A phenylalanine flanked by a tyrosine and a methionine gives this site a hydrophobic patch, with charged residues on the helices and loops around it. The target is a helix-turn-helix domain-containing protein from Alphaproteobacteria, and the binder is a 91-residue minibinder. All structures and outcomes here are computed, not measured.

Target: MFSDSLQMMPMMAVMLEEMEDKREAVAARLKRVREILRLEKKEFAERAGLSMQTYGPFEGGTRDLSLQSAKRLRKTYGLSLEFLYFGMTDDLPTRISKEL

Starting binder: EEEAEGELIEPLAELEALKKVLAKHGLELVKTKEENVYELNIDGITVTVYVKPAPDYGPKAKRIILKPIKGTTKKEFDKVIKKFLKLLLEQ

Each step mutates the parent, meaning the best design so far, and is compared with it.

## Step 1: L12R+D56E+L85M

Binder Leu12 rests on target Leu67, Asp56 grazes target Arg63, and Leu85 meets target Leu81, Glu82 and Phe86. What does L12R+D56E+L85M do?

Result: Predicted binding is essentially unchanged, and the parent stays. Met85 keeps the same partners, Arg12 has no steady contact, and Glu56 nears the like-charged target Asp64. Opposing effects may cancel.

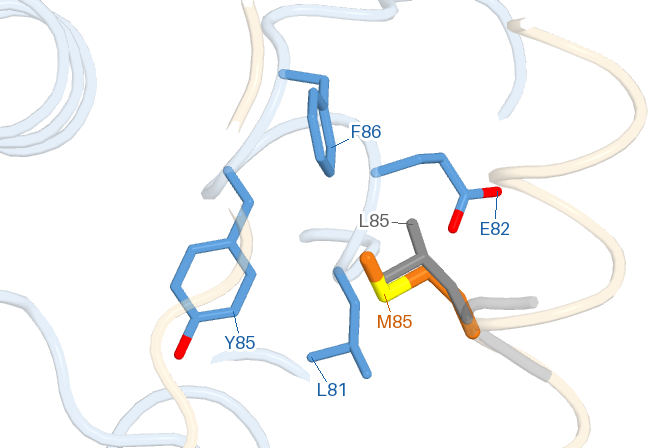
L85M beside target Leu81, Glu82 and Phe86, with the old side chain gray, the new one orange and target residues blue. In every panel, a dashed line is a polar contact in that particular model; the text counts only contacts that most of the models share.

## Step 2: G6D+Y57D+L89D

Binder Gly6 has no steady contact. Tyr57 lies against target Arg63 and Ser66 and hydrogen-bonds to the Asp64 backbone, while binder Leu89 touches target Lys71, Arg74 and Leu81. What if all three become aspartate?

Result: The predicted loss is large, and the binder cannot be placed confidently. Removing two bulky contact residues is a plausible cause, though neither is tested alone here.

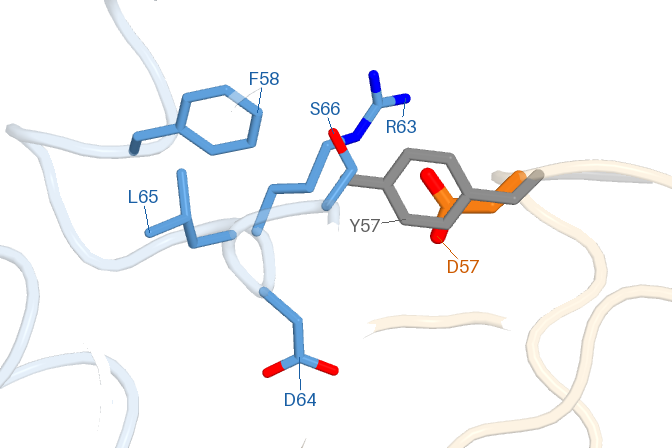
Y57D, laid onto the parent's pose, near target Arg63, Asp64 and Ser66.

## Step 3: I9L

Ile9, on the binder's first strand, only brushes target Asp64. How does its isomer leucine fare?

Result: The modelled interaction gets weaker, so the parent stays. No reliable pose emerges, leaving no contacts to explain why.

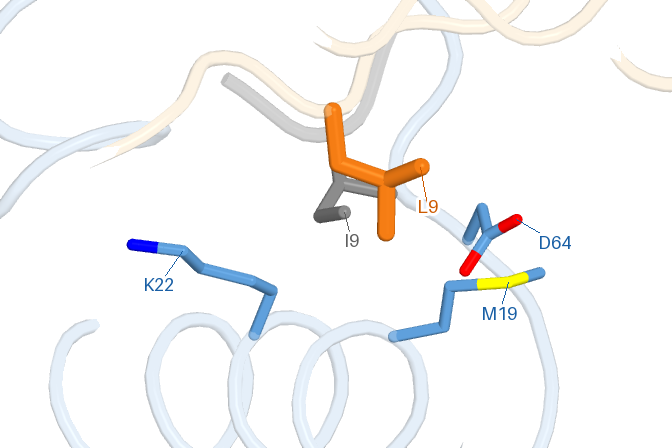
I9L with target Met19, Lys22 and Asp64.

## Step 4: E10V

On the same strand, binder Glu10 lightly touches target Leu65 and Tyr85. What happens with valine?

Result: E10V is expected to enhance affinity greatly, and this variant becomes the parent. The pose shifts and Val10 settles against target Tyr85. Binder Phe77 reaches target Phe86, and Glu7 gains a backbone hydrogen bond to target Lys22, although two contacts from the second helix lapse. Valine favors strands and probably suits these nonpolar neighbors better than a charge does.

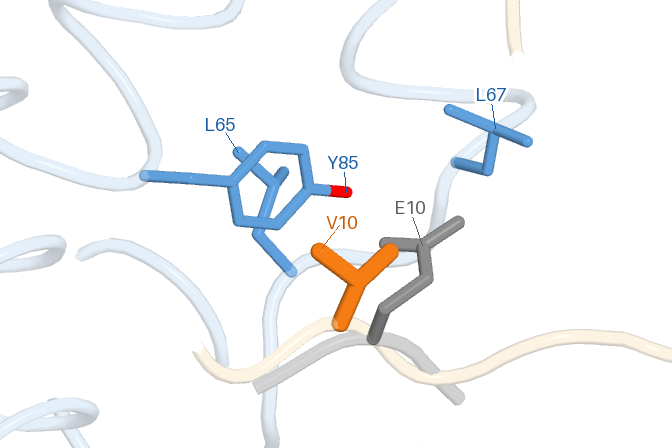
E10V among target Leu65, Leu67 and Tyr85.

## Step 5: L8F

Leu8, also on the binder's first strand, now touches target Tyr85 and Phe86. What does phenylalanine do beside these rings?

Result: Predicted binding is sharply reduced. Phe8 reaches both, but the pose shifts and binder Glu7 loses its hydrogen bond to target Lys22. Accommodating the larger side chain may displace the strand.

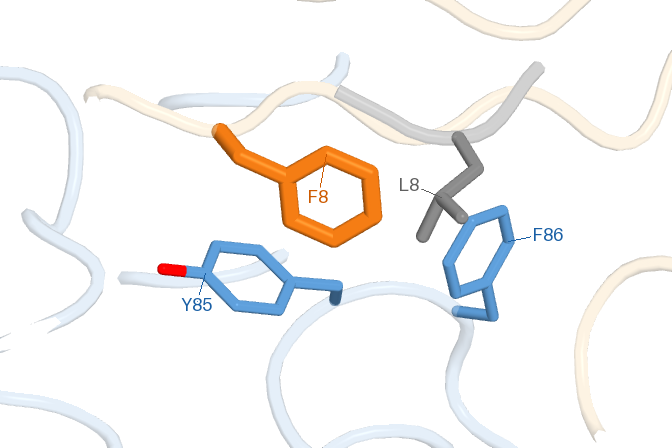
L8F by target Tyr85 and Phe86, with the parent laid onto the new pose.

## Step 6: F77L+I81M+L89V

Along the binder's second helix, Phe77 meets target Phe86, Ile81 meets target Phe86 and Met88, and Leu89 meets target Lys71, Arg74 and Leu81. What follows from F77L+I81M+L89V, which keeps all three hydrophobic?

Result: The modelled interaction gets much weaker, with no dependable pose. Shape probably matters along this helix, but no single mutation can be blamed.

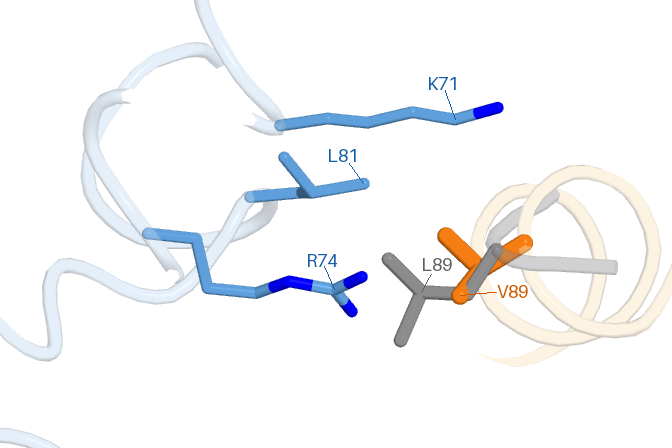
L89V with target Lys71, Arg74 and Leu81.

## Step 7: L8Y

The parent still has Leu8 against target Tyr85 and Phe86. How does tyrosine, a ring with a hydroxyl, compare?

Result: L8Y is expected to reduce affinity. Tyr8 keeps only Phe86, and binder Glu7 stops packing against target Glu18 and Lys22. As with phenylalanine, the ring seems too bulky.

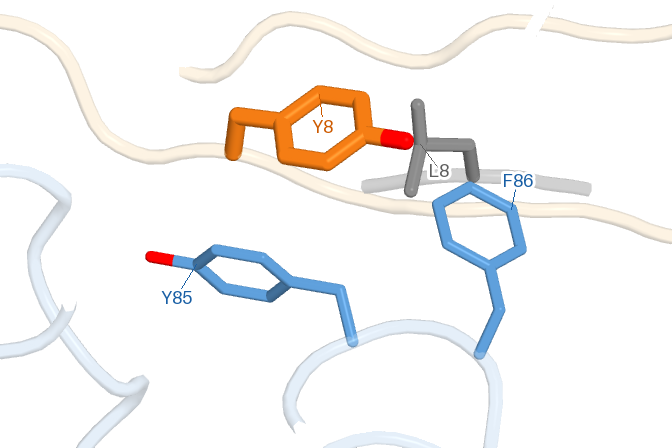
L8Y by target Tyr85 and Phe86, with the parent laid onto the new pose.

## Step 8: I81L

Binder Ile81 sits against target Phe86 and Met88. What comes of moving one methyl branch to make leucine?

Result: A large predicted loss follows. The leucine keeps Phe86 but loses Met88, and binder Glu7 gives up its hydrogen bond to target Lys22. Isoleucine's shape apparently fits this patch more closely.

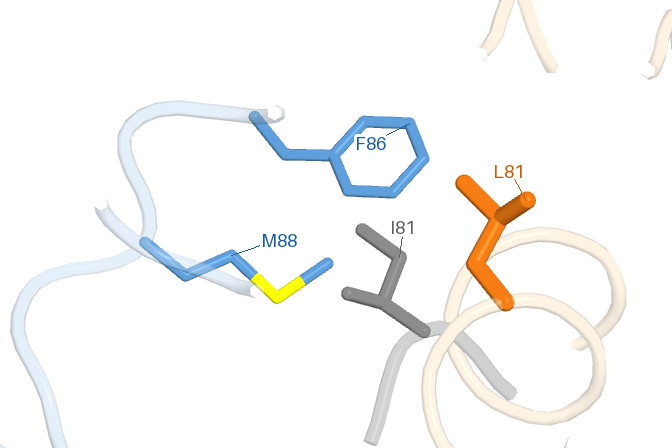
I81L beside target Phe86 and Met88.

## Step 9: D56Q+L89Y+Q91W

Binder Asp56 now has a backbone hydrogen bond to target Arg63, Leu89 touches target Lys71, Arg74 and Leu81, and the terminal Gln91 skims target Leu67 and Lys71. What does D56Q+L89Y+Q91W bring?

Result: Predicted binding is greatly reduced despite new contacts. Tyr89 hydrogen-bonds to target Arg74 and the Leu81 backbone, and Trp91 lies on target Leu67. However, position 89 leaves Lys71 and Gln56 merely grazes Arg63, losses that may outweigh the additions.

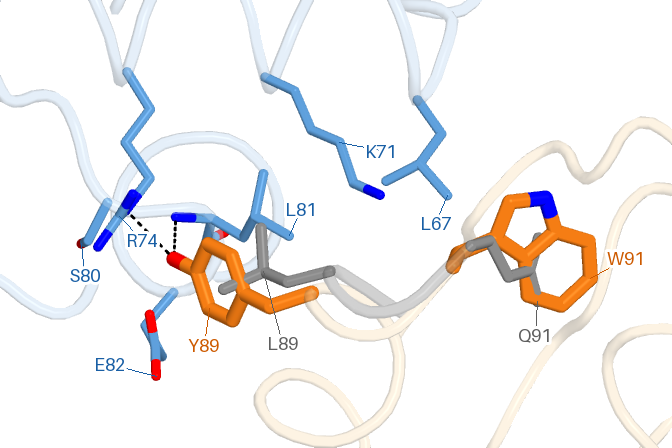
L89Y+Q91W near target Leu67, Lys71, Arg74 and Leu81.

## Step 10: L89K

Binder Leu89 contacts target Lys71, Arg74 and Leu81, with the target's acidic Glu82 nearby. What is the effect of lysine?

Result: The modelled interaction gets far weaker. Lys89 forms a salt bridge with Glu82, but sits near the positive Arg74 and loses Lys71. Leucine probably fits against the nonpolar stems of these basic residues without repelling them.

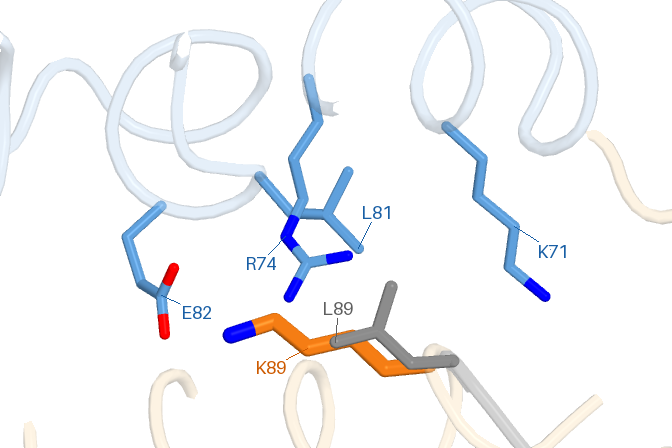
L89K among target Lys71, Arg74, Leu81 and Glu82.

## Step 11: D56E

Asp56, in a binder loop, makes a backbone hydrogen bond to target Arg63. What if the only mutation lengthens it to glutamate?

Result: Predicted binding is improved, and D56E is carried forward. Glu56 packs against Arg63, perhaps through its longer reach. Binder Val10 gains target Leu67, while Pro11 meets target Ser66 and forms a backbone-to-backbone hydrogen bond with Leu67. In step 1, the accompanying mutations or the different parent may have hidden this benefit.

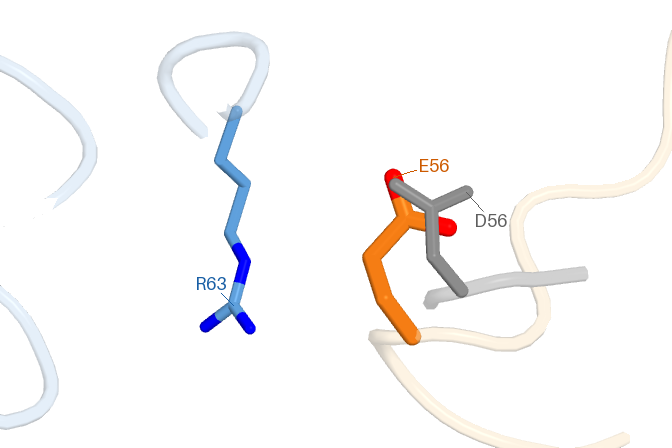
D56E next to target Arg63.

## Step 12: E1S+I9L+L12I

Binder Glu1 has no steady partner, Ile9 now lies against target Met19 and Lys22, and Leu12 touches target Leu67. How does E1S+I9L+L12I fare?

Result: A predicted gain makes this the new parent. Ser1 stays free, Leu9 moves to target Asp64, and Ile12 keeps Leu67. Binder Glu7 recovers the hydrogen bond to target Lys22 that lapsed in step 11. Since I9L alone was unfavorable earlier, either its surroundings now suit it or the other mutations compensate.

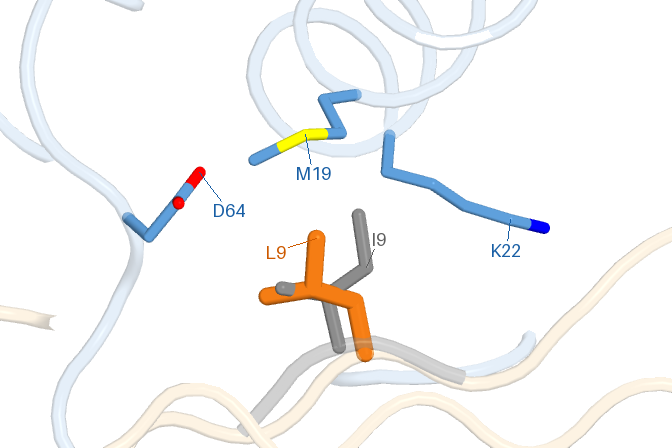
I9L near target Met19, Lys22 and Asp64.

## Step 13: L8I

In this parent, binder Leu8 rests on target Tyr85. What changes with isoleucine?

Result: Predicted binding stays about level, so leucine is kept. Ile8 touches both Tyr85 and target Phe86. The position seems to accept aliphatic side chains of this size more readily than rings.

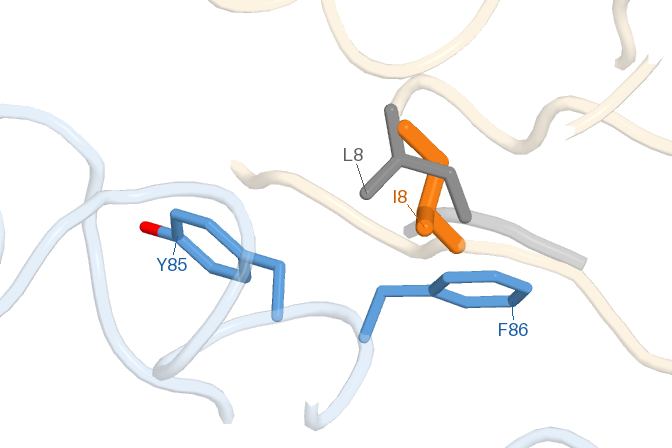
L8I beside target Tyr85 and Phe86.

## Step 14: L9E

Binder Leu9 leans on target Asp64. What happens when it becomes glutamate?

Result: L9E is expected to reduce affinity substantially. Glu9 puts a negative charge beside Asp64, and binder Val10 loses target Leu67. Repulsion probably unsettles the strand.

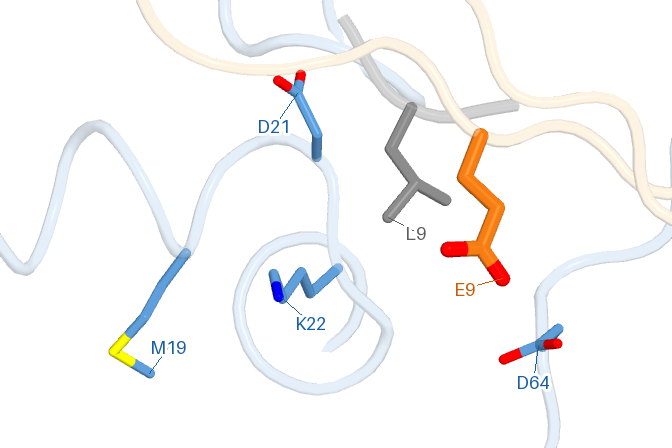
L9E with target Met19, Asp21, Lys22 and Asp64.

## Step 15: E7Y

Glu7, in a binder loop, lies near the like-charged target Glu18 and meets target Lys22 through packing and a backbone hydrogen bond. What does tyrosine do here?

Result: The modelled interaction is about as strong as before, and the parent stays. Tyr7 keeps the Lys22 contacts and hydrogen-bonds to the backbones of target Glu18 and Met19. The contacts do not explain the lack of gain.

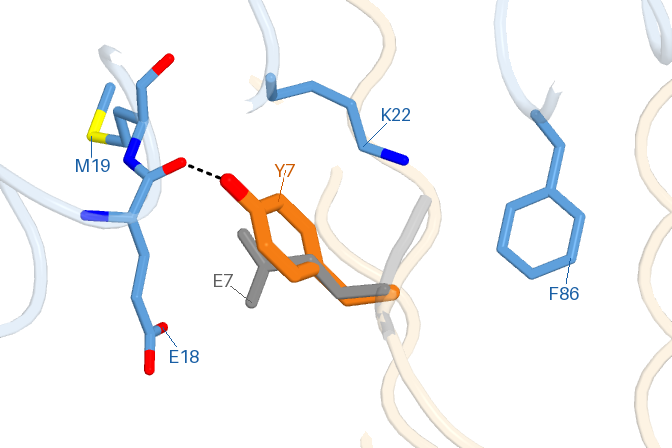
E7Y near target Glu18, Met19 and Lys22.

## Step 16: I81W

Binder Ile81 spans target Phe86 and Met88. How does the much larger tryptophan compare?

Result: The predicted loss is large. Trp81 keeps both partners and adds target Glu82, but binder Asp78 and Lys82 lose Met88. Its bulk may pry those neighbors away.

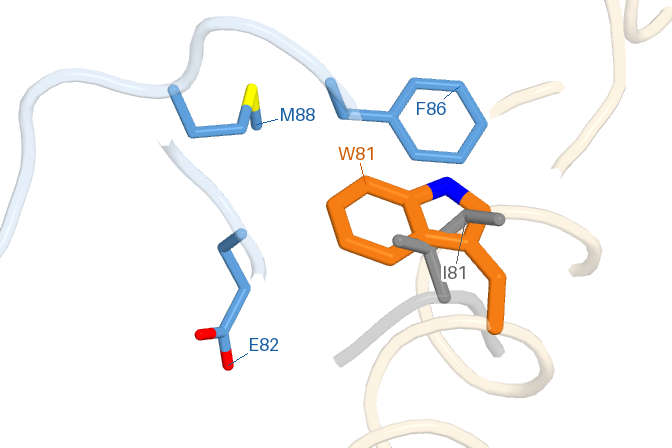
I81W with target Glu82, Phe86 and Met88.

## What this target wants

The best design comes from step 12 and carries E1S+I9L+E10V+L12I+D56E. Its predicted binding is much improved over the start, and its interface is modelled with confidence.

Final binder: SEEAEGELLVPIAELEALKKVLAKHGLELVKTKEENVYELNIDGITVTVYVKPAPEYGPKAKRIILKPIKGTTKKEFDKVIKKFLKLLLEQ

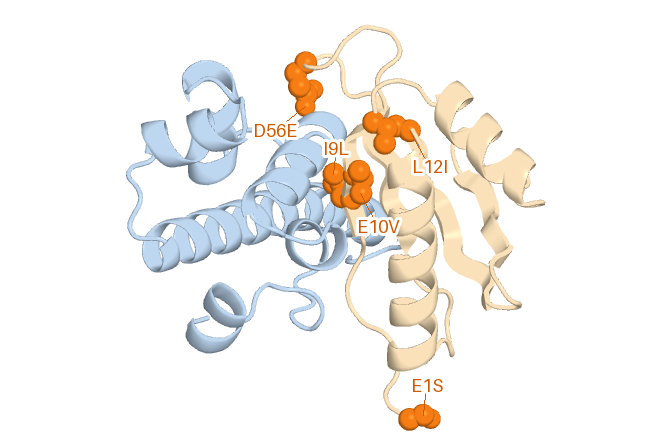
The final complex, with the target pale blue, the binder pale orange and side chains that differ from the start as orange spheres.

On the binder's first strand, the predictions favor compact aliphatic side chains: valine at 10 against target Leu67 and Tyr85, and leucine or isoleucine at 8 against Tyr85. Leu9 and Ile12 are supported only in combination with Ser1. In the binder's loop, glutamate is preferred to aspartate at 56, where it joins Tyr57 against target Arg63.

On the second helix, the predictions favor keeping Ile81 on target Phe86 and Met88, and Leu89 on target Lys71, Arg74 and Leu81. Binder Phe77 and Leu85 complete that hydrophobic face.

The predictions argue against aromatic rings at binder position 8, glutamate at 9 or 10, leucine or tryptophan at 81, and lysine at 89. Here, matching shape and avoiding repulsion at these positions appear to matter more than adding a hydrogen bond or salt bridge.